User: The target is a phage tail protein from Microbacterium.

Target sequence: MGTTSQAIVSASLDGKSIGIWDTRSGGESTAEISKYRPGGTKQQVVDAGRPDISDVTISRRWTVDRDVDIEKQLRNRVGVGVLTITEQPTDVDGIAFGKPRTWTGRVSSVTAGDVDSNSDDVRMITVTAVVWATA

Starting minibinder: SIEAYFEMLDRWYPLLGKALKEHEERWAAKRAAGGGENLEEEEEEDLKAITAEMLPLFMRMHDEMMERERKKREAQNQ

Modelled complex:
């Protein structure tokens, strides 16, 4: 009963594609839920708060041919740029199935790994957005 | 197929980009004409309204793409 899932994560900055991304995290709808036991007793009270959508982060391996210009575009649009992220589930053969997920928000940070020689790790580009809409 | 999905994105992304660019140009013109004190709030609300229309459009286009692909698969299995 194992499950295998893959997804294609695509993003755009201001409606212009910035390609395929390797990971997406965040963007989950959560309610602030308070659980407590009044008087230290057996009864648990659960209070649900208003829905909130966590920030979305996408990341991928940085490559010079693709990402020098894309990183610059993203950095120039921090605080103002509109990031739209789509995530399309695929089966093991890479065929799209099911409903995609989408997020729209404002770019809040862009991070590229160190260009210093202190690390041999794969350099990553990471973009975070504060989301106002998801579907 | 995943190719159909990317073809759908190639159609949707330019629509989104056009709407966002027109929004930006409208509000830049309003600021240049000596806009009011509430322009930033109005601009943000307009942006959210524009994107509120673009997400359902994406989903409708995606639904149509998936139905077209399903019918192709059924025809191939006959």
């Amino acid at each position: 009963m194992g499950t295998t899932s893959q997804a294609i994560v695509s993003a755009s900055l201001d409606g212009k594609s910035i390609g395929i991304w390797d990971t997406r995290s965040g963007g989950e709808s959560t309610a602030e839920i308070s659980k407590y036991r009044p008087g230290g007793t057996k009864q648990q009270v659960v209070d649900a708060g208003r829905p909130d959508i966590s920030d979305v982060t996408i990341s991928r391996r940085w490559t010079v041919d693709r990402d020098v210009d894309i990183e610059k575009q993203l950095r120039n649009r921090v605080g103002v740029g509109v990031l739209t992220i789509t995530e399309q589930p695929t089966d093991v053969d890479g065929i799209a199935f099911g409903k995609p997920r989408t997020w729209t928000g404002r770019v809040s940070s862009v991070t590229a790994g160190d260009v210093d020689s202190n690390s041999d790790d794969v350099r990553m580009i990471t973009v975070t957005a504060v989301v106002w809409a998801t579907a | 197929s995943i190719e159909a999905y990317f073809e759908m994105l190639d159609r949707w992304y330019p629509l989104l980009g056009k709407a966002l660019k027109e929004h930006e140009e409208r509000w830049a013109a309003k600021r240049a004409a000596g806009g009011g004190e509430n322009l930033e709030e109005e601009e943000e609300e307009d942006l959210k309204a524009i994107t509120a229309e673009m997400l359902p459009l994406f989903m409708r286009m995606h639904d149509e793409m998936m139905e077209r692909e399903r019918k192709k698969r059924e025809a191939q299995n006959q």

All structures and binding effects here are predictions from modelled interfaces, not measurements.

What does T51Y+F58Y do to the starting binder?

Advisor: Predicted binding is greatly reduced, so the starting sequence remains the parent. In the binder's second helix, T51 hydrogen-bonds to target W132. Tyrosine trades that bond for one to target T84 and reaches target V82, which binder L20 stops touching. Binder Y58 keeps the contacts of F58. Crowding at position 51 is plausible, though either substitution could be responsible.

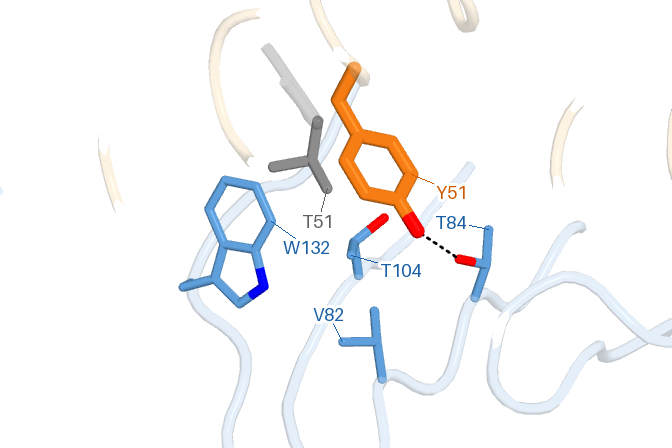
T51Y beside target V82, T84, T104 and W132, with the old side chain gray, the new one orange and target residues blue. The close-ups each come from a single predicted structure, whose polar contacts are dashed; the text counts only contacts that most of the models share.

User: What about I2E+M66F?

Advisor: This design is less likely to bind, by the model. Binder position 2 still meets target I8, and position 66 still meets target F97, so the contacts explain little. Placing a charged glutamate against a hydrophobic isoleucine may be costly.

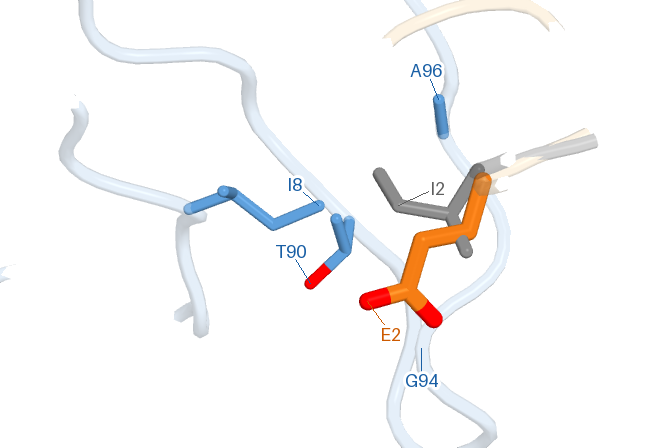
I2E with target I8, T90, G94 and A96.

User: And M59R+H62N?

Advisor: The pair is predicted to impair binding. Binder M59 rests on target P100 and A135, whereas arginine only grazes target K99 and A135. The shorter N62 stays on target P100 but loses histidine's hydrogen bond to target Q88. Both the nonpolar packing and that bond may matter.

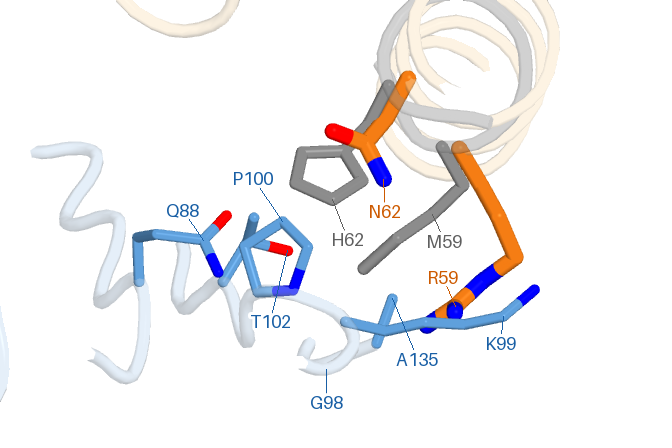
M59R+H62N near target Q88, K99, P100 and A135.

User: How does L47F+R73E fare?

Advisor: Predicted binding is reduced. Binder F47 keeps leucine's contacts with target V82 and W132 and adds R106, while E73 gives up a faint touch on target I95. Elsewhere, binder Y13 loses its hydrogen bond to target S10, and M66 leaves target F97. The larger ring may shift how the binder sits.

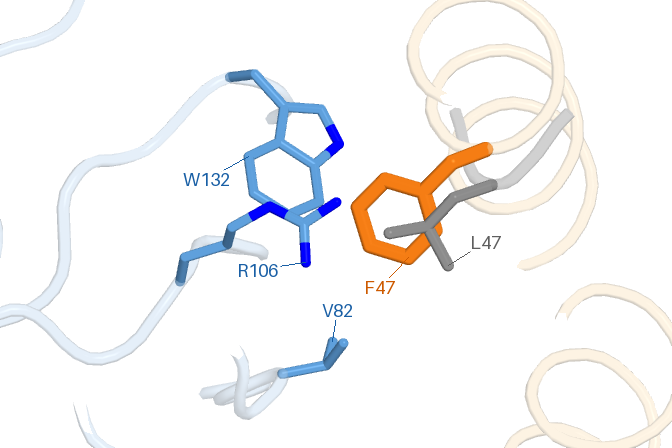
L47F among target V82, R106 and W132.

User: What happens with Y5F+H62F?

Advisor: The model makes binding less likely. Binder Y5 hydrogen-bonds to target T86, and binder H62 to target Q88. The phenylalanines still touch these residues but cannot form those bonds, which suggests that this patch prefers rings with polar groups.

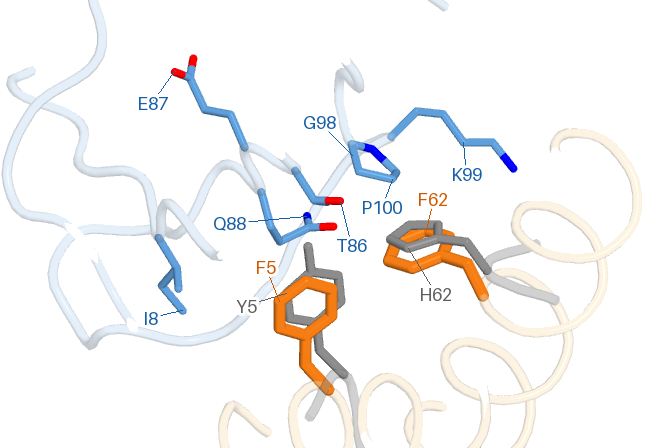
Y5F+H62F with target T86, Q88, K99 and P100.

User: What is the effect of F6M+L47F?

Advisor: It is predicted to impair binding. Binder F6 spans target I8 and I20, while methionine reaches only I20. Binder F47 again adds target R106 to its neighbors. Thinner coverage of the isoleucines, extra bulk at position 47, or both could account for the result.

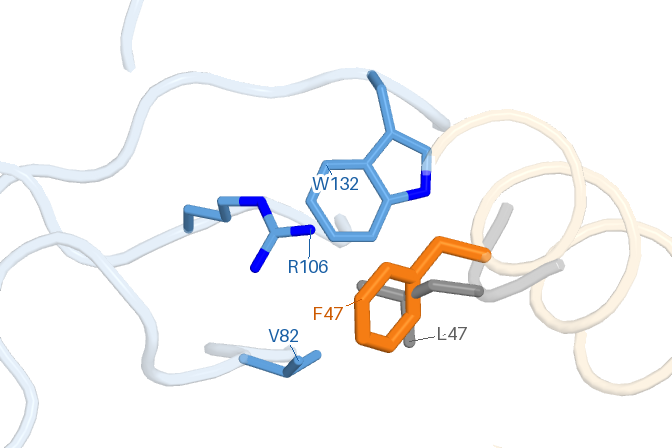
L47F beside target V82, R106 and W132.

User: How about Y13F+G17P?

Advisor: Predicted binding falls sharply. Binder F13 stays on target S12 but loses tyrosine's hydrogen bond to target S10 and its contact with S17. Binder P17 lies against target G15, which glycine only brushes. Proline lacks the backbone NH that a helix relies on, so distortion of the first helix is a reasonable suspect.

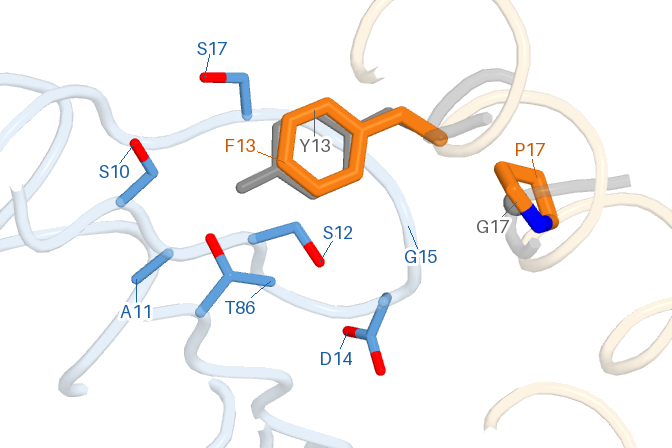
Y13F+G17P near target S10, S12, D14, G15 and S17.

User: What does L20V+K48V do?

Advisor: Predicted binding is essentially unchanged, and the parent stays. Binder V20 keeps target D14 but no longer reaches V82, while V48 contacts target W132 as lysine does. Shorter side chains seem tolerable here, at least together.

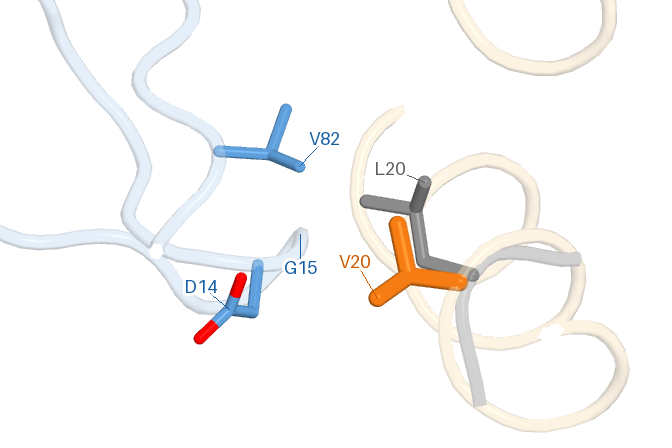
L20V with target D14, G15 and V82.

User: And F6Q+F58Y?

Advisor: By the model, this design is less likely to bind. Binder Q6 loses phenylalanine's contact with target I8 and only skims I20. Binder Y58 covers target T86, P100 and T102 just as F58 does. Lost hydrophobic contact may be the cause, though the added hydroxyl at position 58 could also be unfavorable.

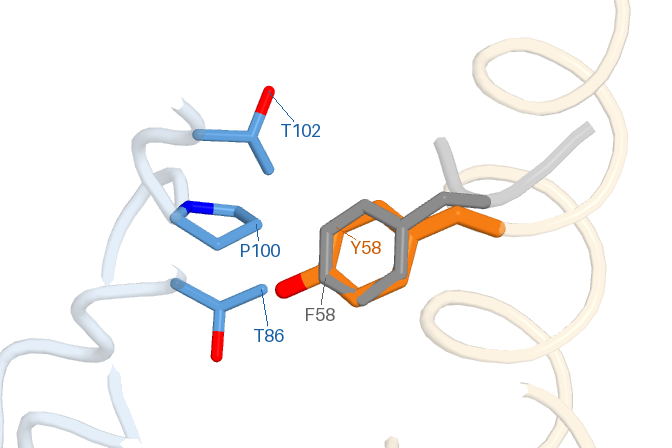
F58Y against target T86, P100 and T102.

User: What comes of L9V+L16Y?

Advisor: These substitutions reduce predicted binding. Binder L9 lightly touches target S10 and T86, and valine retains only the touch on S10. Binder Y16 keeps target T84 but exchanges G15 for T104. Binder Y13 also gains hydrogen bonds to the target backbone, so the contacts offer no clear explanation.

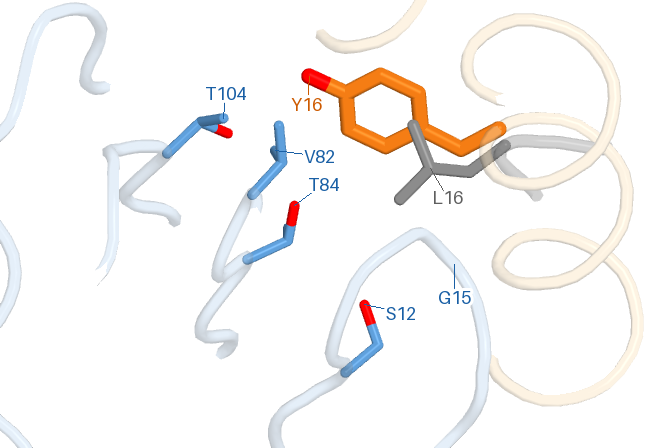
L16Y near target G15, T84 and T104.

User: What about Y5R+L20F?

Advisor: The design is much less likely to bind, by the model. Binder R5 remains against target Q88 but loses tyrosine's hydrogen bond to target T86, and neighboring binder F6 comes off target I8. Binder F20 meets target D14 and V82 as leucine does. The contact changes point toward position 5 without isolating it.

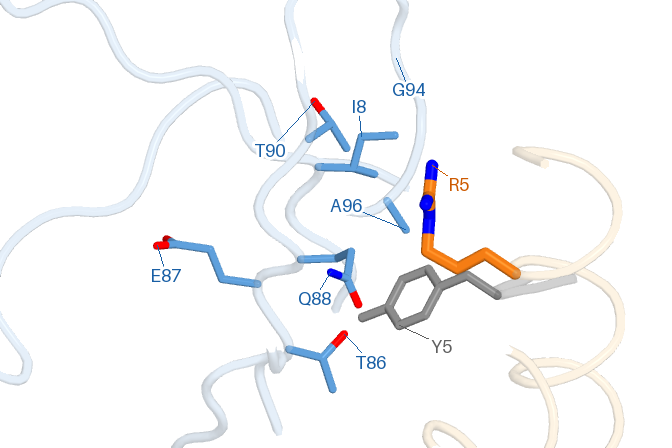
Y5R beside target I8, T86 and Q88.

User: How does L47N+L55Y compare with the parent?

Advisor: Predicted binding is reduced. Where binder L55 contacts target A135, tyrosine spreads further and hydrogen-bonds to target T104 and the backbone of A133. However, binder N47 loses target V82, binder E44 loses its salt bridge to target R106, and binder T51 loses its hydrogen bond to target W132. Those losses appear to outweigh the new bonds.

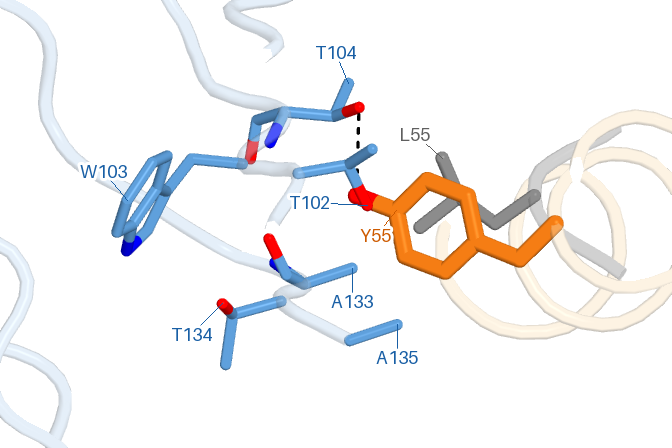
L55Y with target T102, T104, A133, T134 and A135.

User: What happens with I2L+Y13F?

Advisor: Predicted binding is improved, and this design becomes the parent. Binder L2 keeps target I8 and also reaches T90 and G94 in a target loop, perhaps because leucine branches further from the backbone. Binder F13 gives up the hydrogen bond to target S10 but lies across target A11, S12 and S17. That bond therefore looks dispensable, which casts more suspicion on the proline in Y13F+G17P.

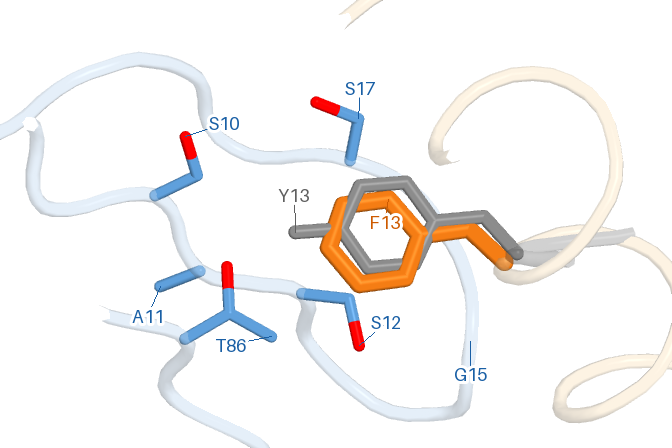
Y13F near target S10, A11, S12 and S17.

User: What does L55I+M59F do to this parent?

Advisor: It is predicted to improve binding, and both substitutions carry forward. Binder F59 keeps methionine's contacts with target P100 and A135 and adds T102. Binder I55 only grazes the surface, where leucine rests on target A133, T134 and A135. An aromatic ring against the target's proline may supply the gain, though neither substitution is tested alone.

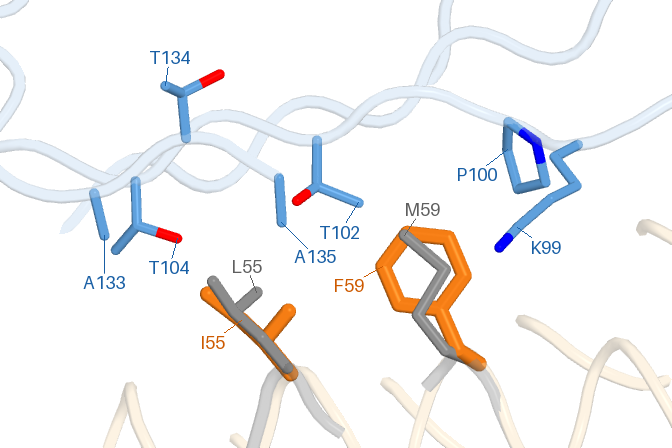
L55I+M59F with target P100, T102, A133, T134 and A135.

User: And L9M+L47F?

Advisor: This pair is predicted to impair binding severely. Binder M9 firms up a light contact with target T86, and F47 adds target R106 to V82 and W132, while binder L2 slips off target T90. These changes hardly explain so large a drop. Still, each design containing L47F fares worse than its parent, suggesting that the ring fits poorly.

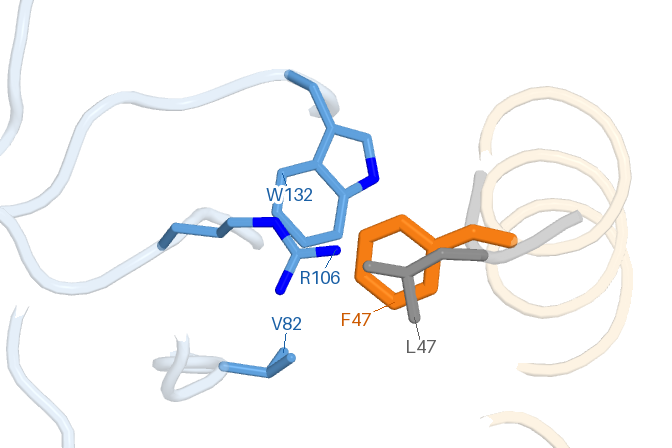
L47F next to target V82, R106 and W132.

User: What is the effect of L47G+K48R?

Advisor: Binding becomes less likely in the model. Binder G47 loses target V82 and scarcely meets W132. Binder R48 stays against that tryptophan as lysine does, but T51 loses its hydrogen bond to it while E44 gains one. Glycine probably leaves a hydrophobic gap and may loosen the helix.

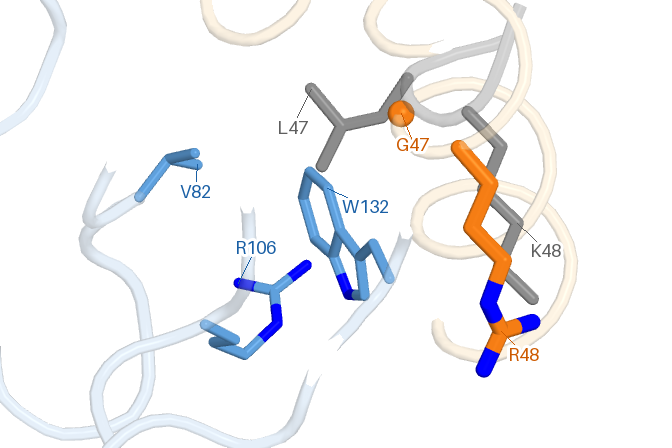
L47G+K48R with target V82, R106 and W132.

User: How about E43K+A52K?

Advisor: The design is more likely to bind, by the model, and becomes the parent. Neither original residue has a lasting contact with the target. Binder K52 now reaches target A133, while K43 stays clear, and binder E24 loses its salt bridge to target R77. The longer side chain at position 52 or the more positive overall charge could be helping.

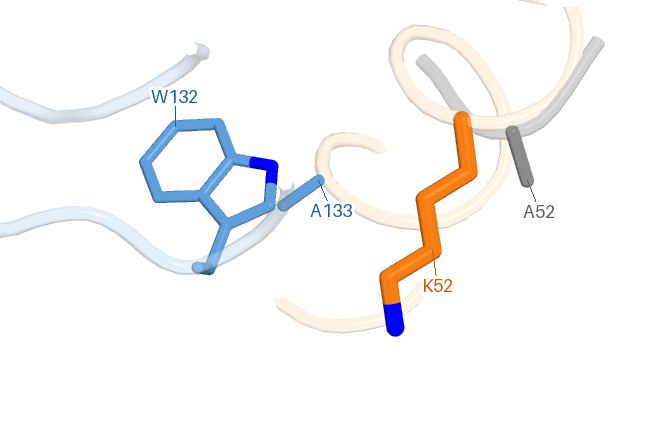
A52K beside target W132 and A133.

User: What does F6L+L20M do?

Advisor: It leaves predicted binding about the same, so the parent is kept. Binder M20 matches leucine's contacts with target D14 and V82. Binder L6 holds target I20 but loses I8, and binder L2 leaves target T90 and G94. It is unclear why those losses cost so little.

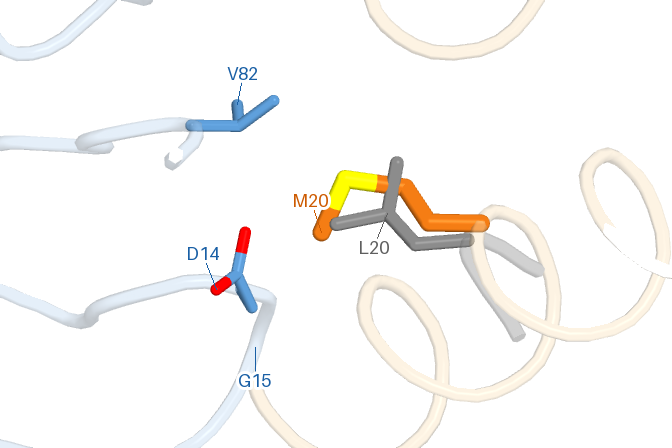
L20M near target D14, G15 and V82.

User: And L2N+F6Q?

Advisor: There is little change in predicted binding, and the substitutions are not carried forward. Binder N2 retains only target I8. Binder Q6 loses target I8 but keeps I20 and hydrogen-bonds to target S10. That bond, with renewed packing of binder H62 on target Q88 and binder M66 on target F97, may offset the lost hydrophobic contact.

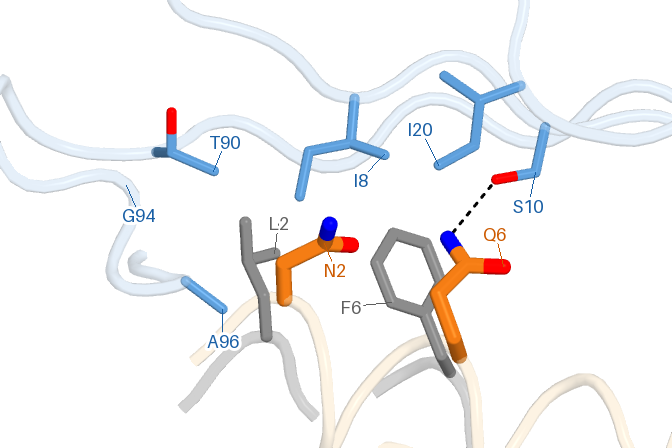
L2N+F6Q with target I8, S10, I20, T90 and G94.

User: Which design is best overall, and what does this target want from a binder?

Advisor: The best carries I2L+Y13F+E43K+A52K+L55I+M59F. Its predicted binding is greatly improved over the start, and its interface is modelled with confidence.

Final sequence: SLEAYFEMLDRWFPLLGKALKEHEERWAAKRAAGGGENLEEEKEEDLKAITKEMIPLFFRMHDEMMERERKKREAQNQ

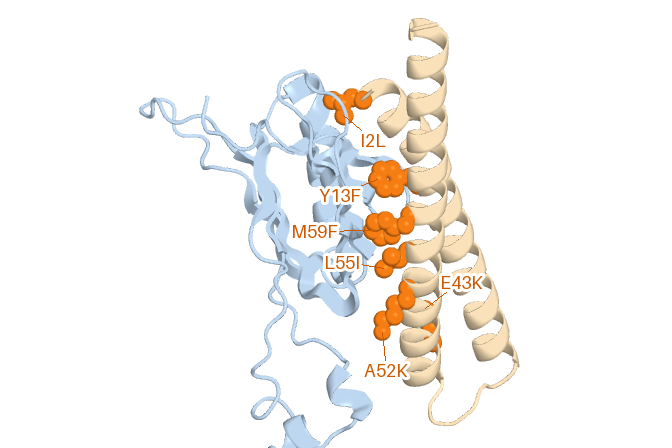
The whole final complex, with the target pale blue, the binder pale orange and the side chains that differ from the start as orange spheres.

The predictions favor two helices that lay mostly hydrophobic side chains across the target's strands and adjoining loops, supported by well-placed hydrogen bonds. Because the substitutions come in pairs, preferences at single positions are inferences.

On the binder's first helix, they favor tyrosine at position 5 for its bond to target T86, leucine at 2 reaching target I8, T90 and G94, phenylalanine at 13 over target A11, S12 and S17, and leucine at 16 on target T84. Binder positions 2 and 6 can accept polar residues together in the final design, and position 20 tolerates valine or methionine.

On the second helix, they favor leucine at 47 against target V82 and W132, and a small hydrogen-bonding threonine at 51 beside that tryptophan. Further along, they favor lysine at 52 by target A133, phenylalanines at 58 and 59 around target P100 and T102, and histidine at 62 bonding to target Q88.

The predictions argue against proline within the first helix, an aromatic, polar or missing side chain at binder position 47, tyrosine at 51 or 58, arginine at 59, and removing the hydrogen bonds at 5 and 62. They tend to favor added contacts that leave the arrangement around target V82 and W132 intact.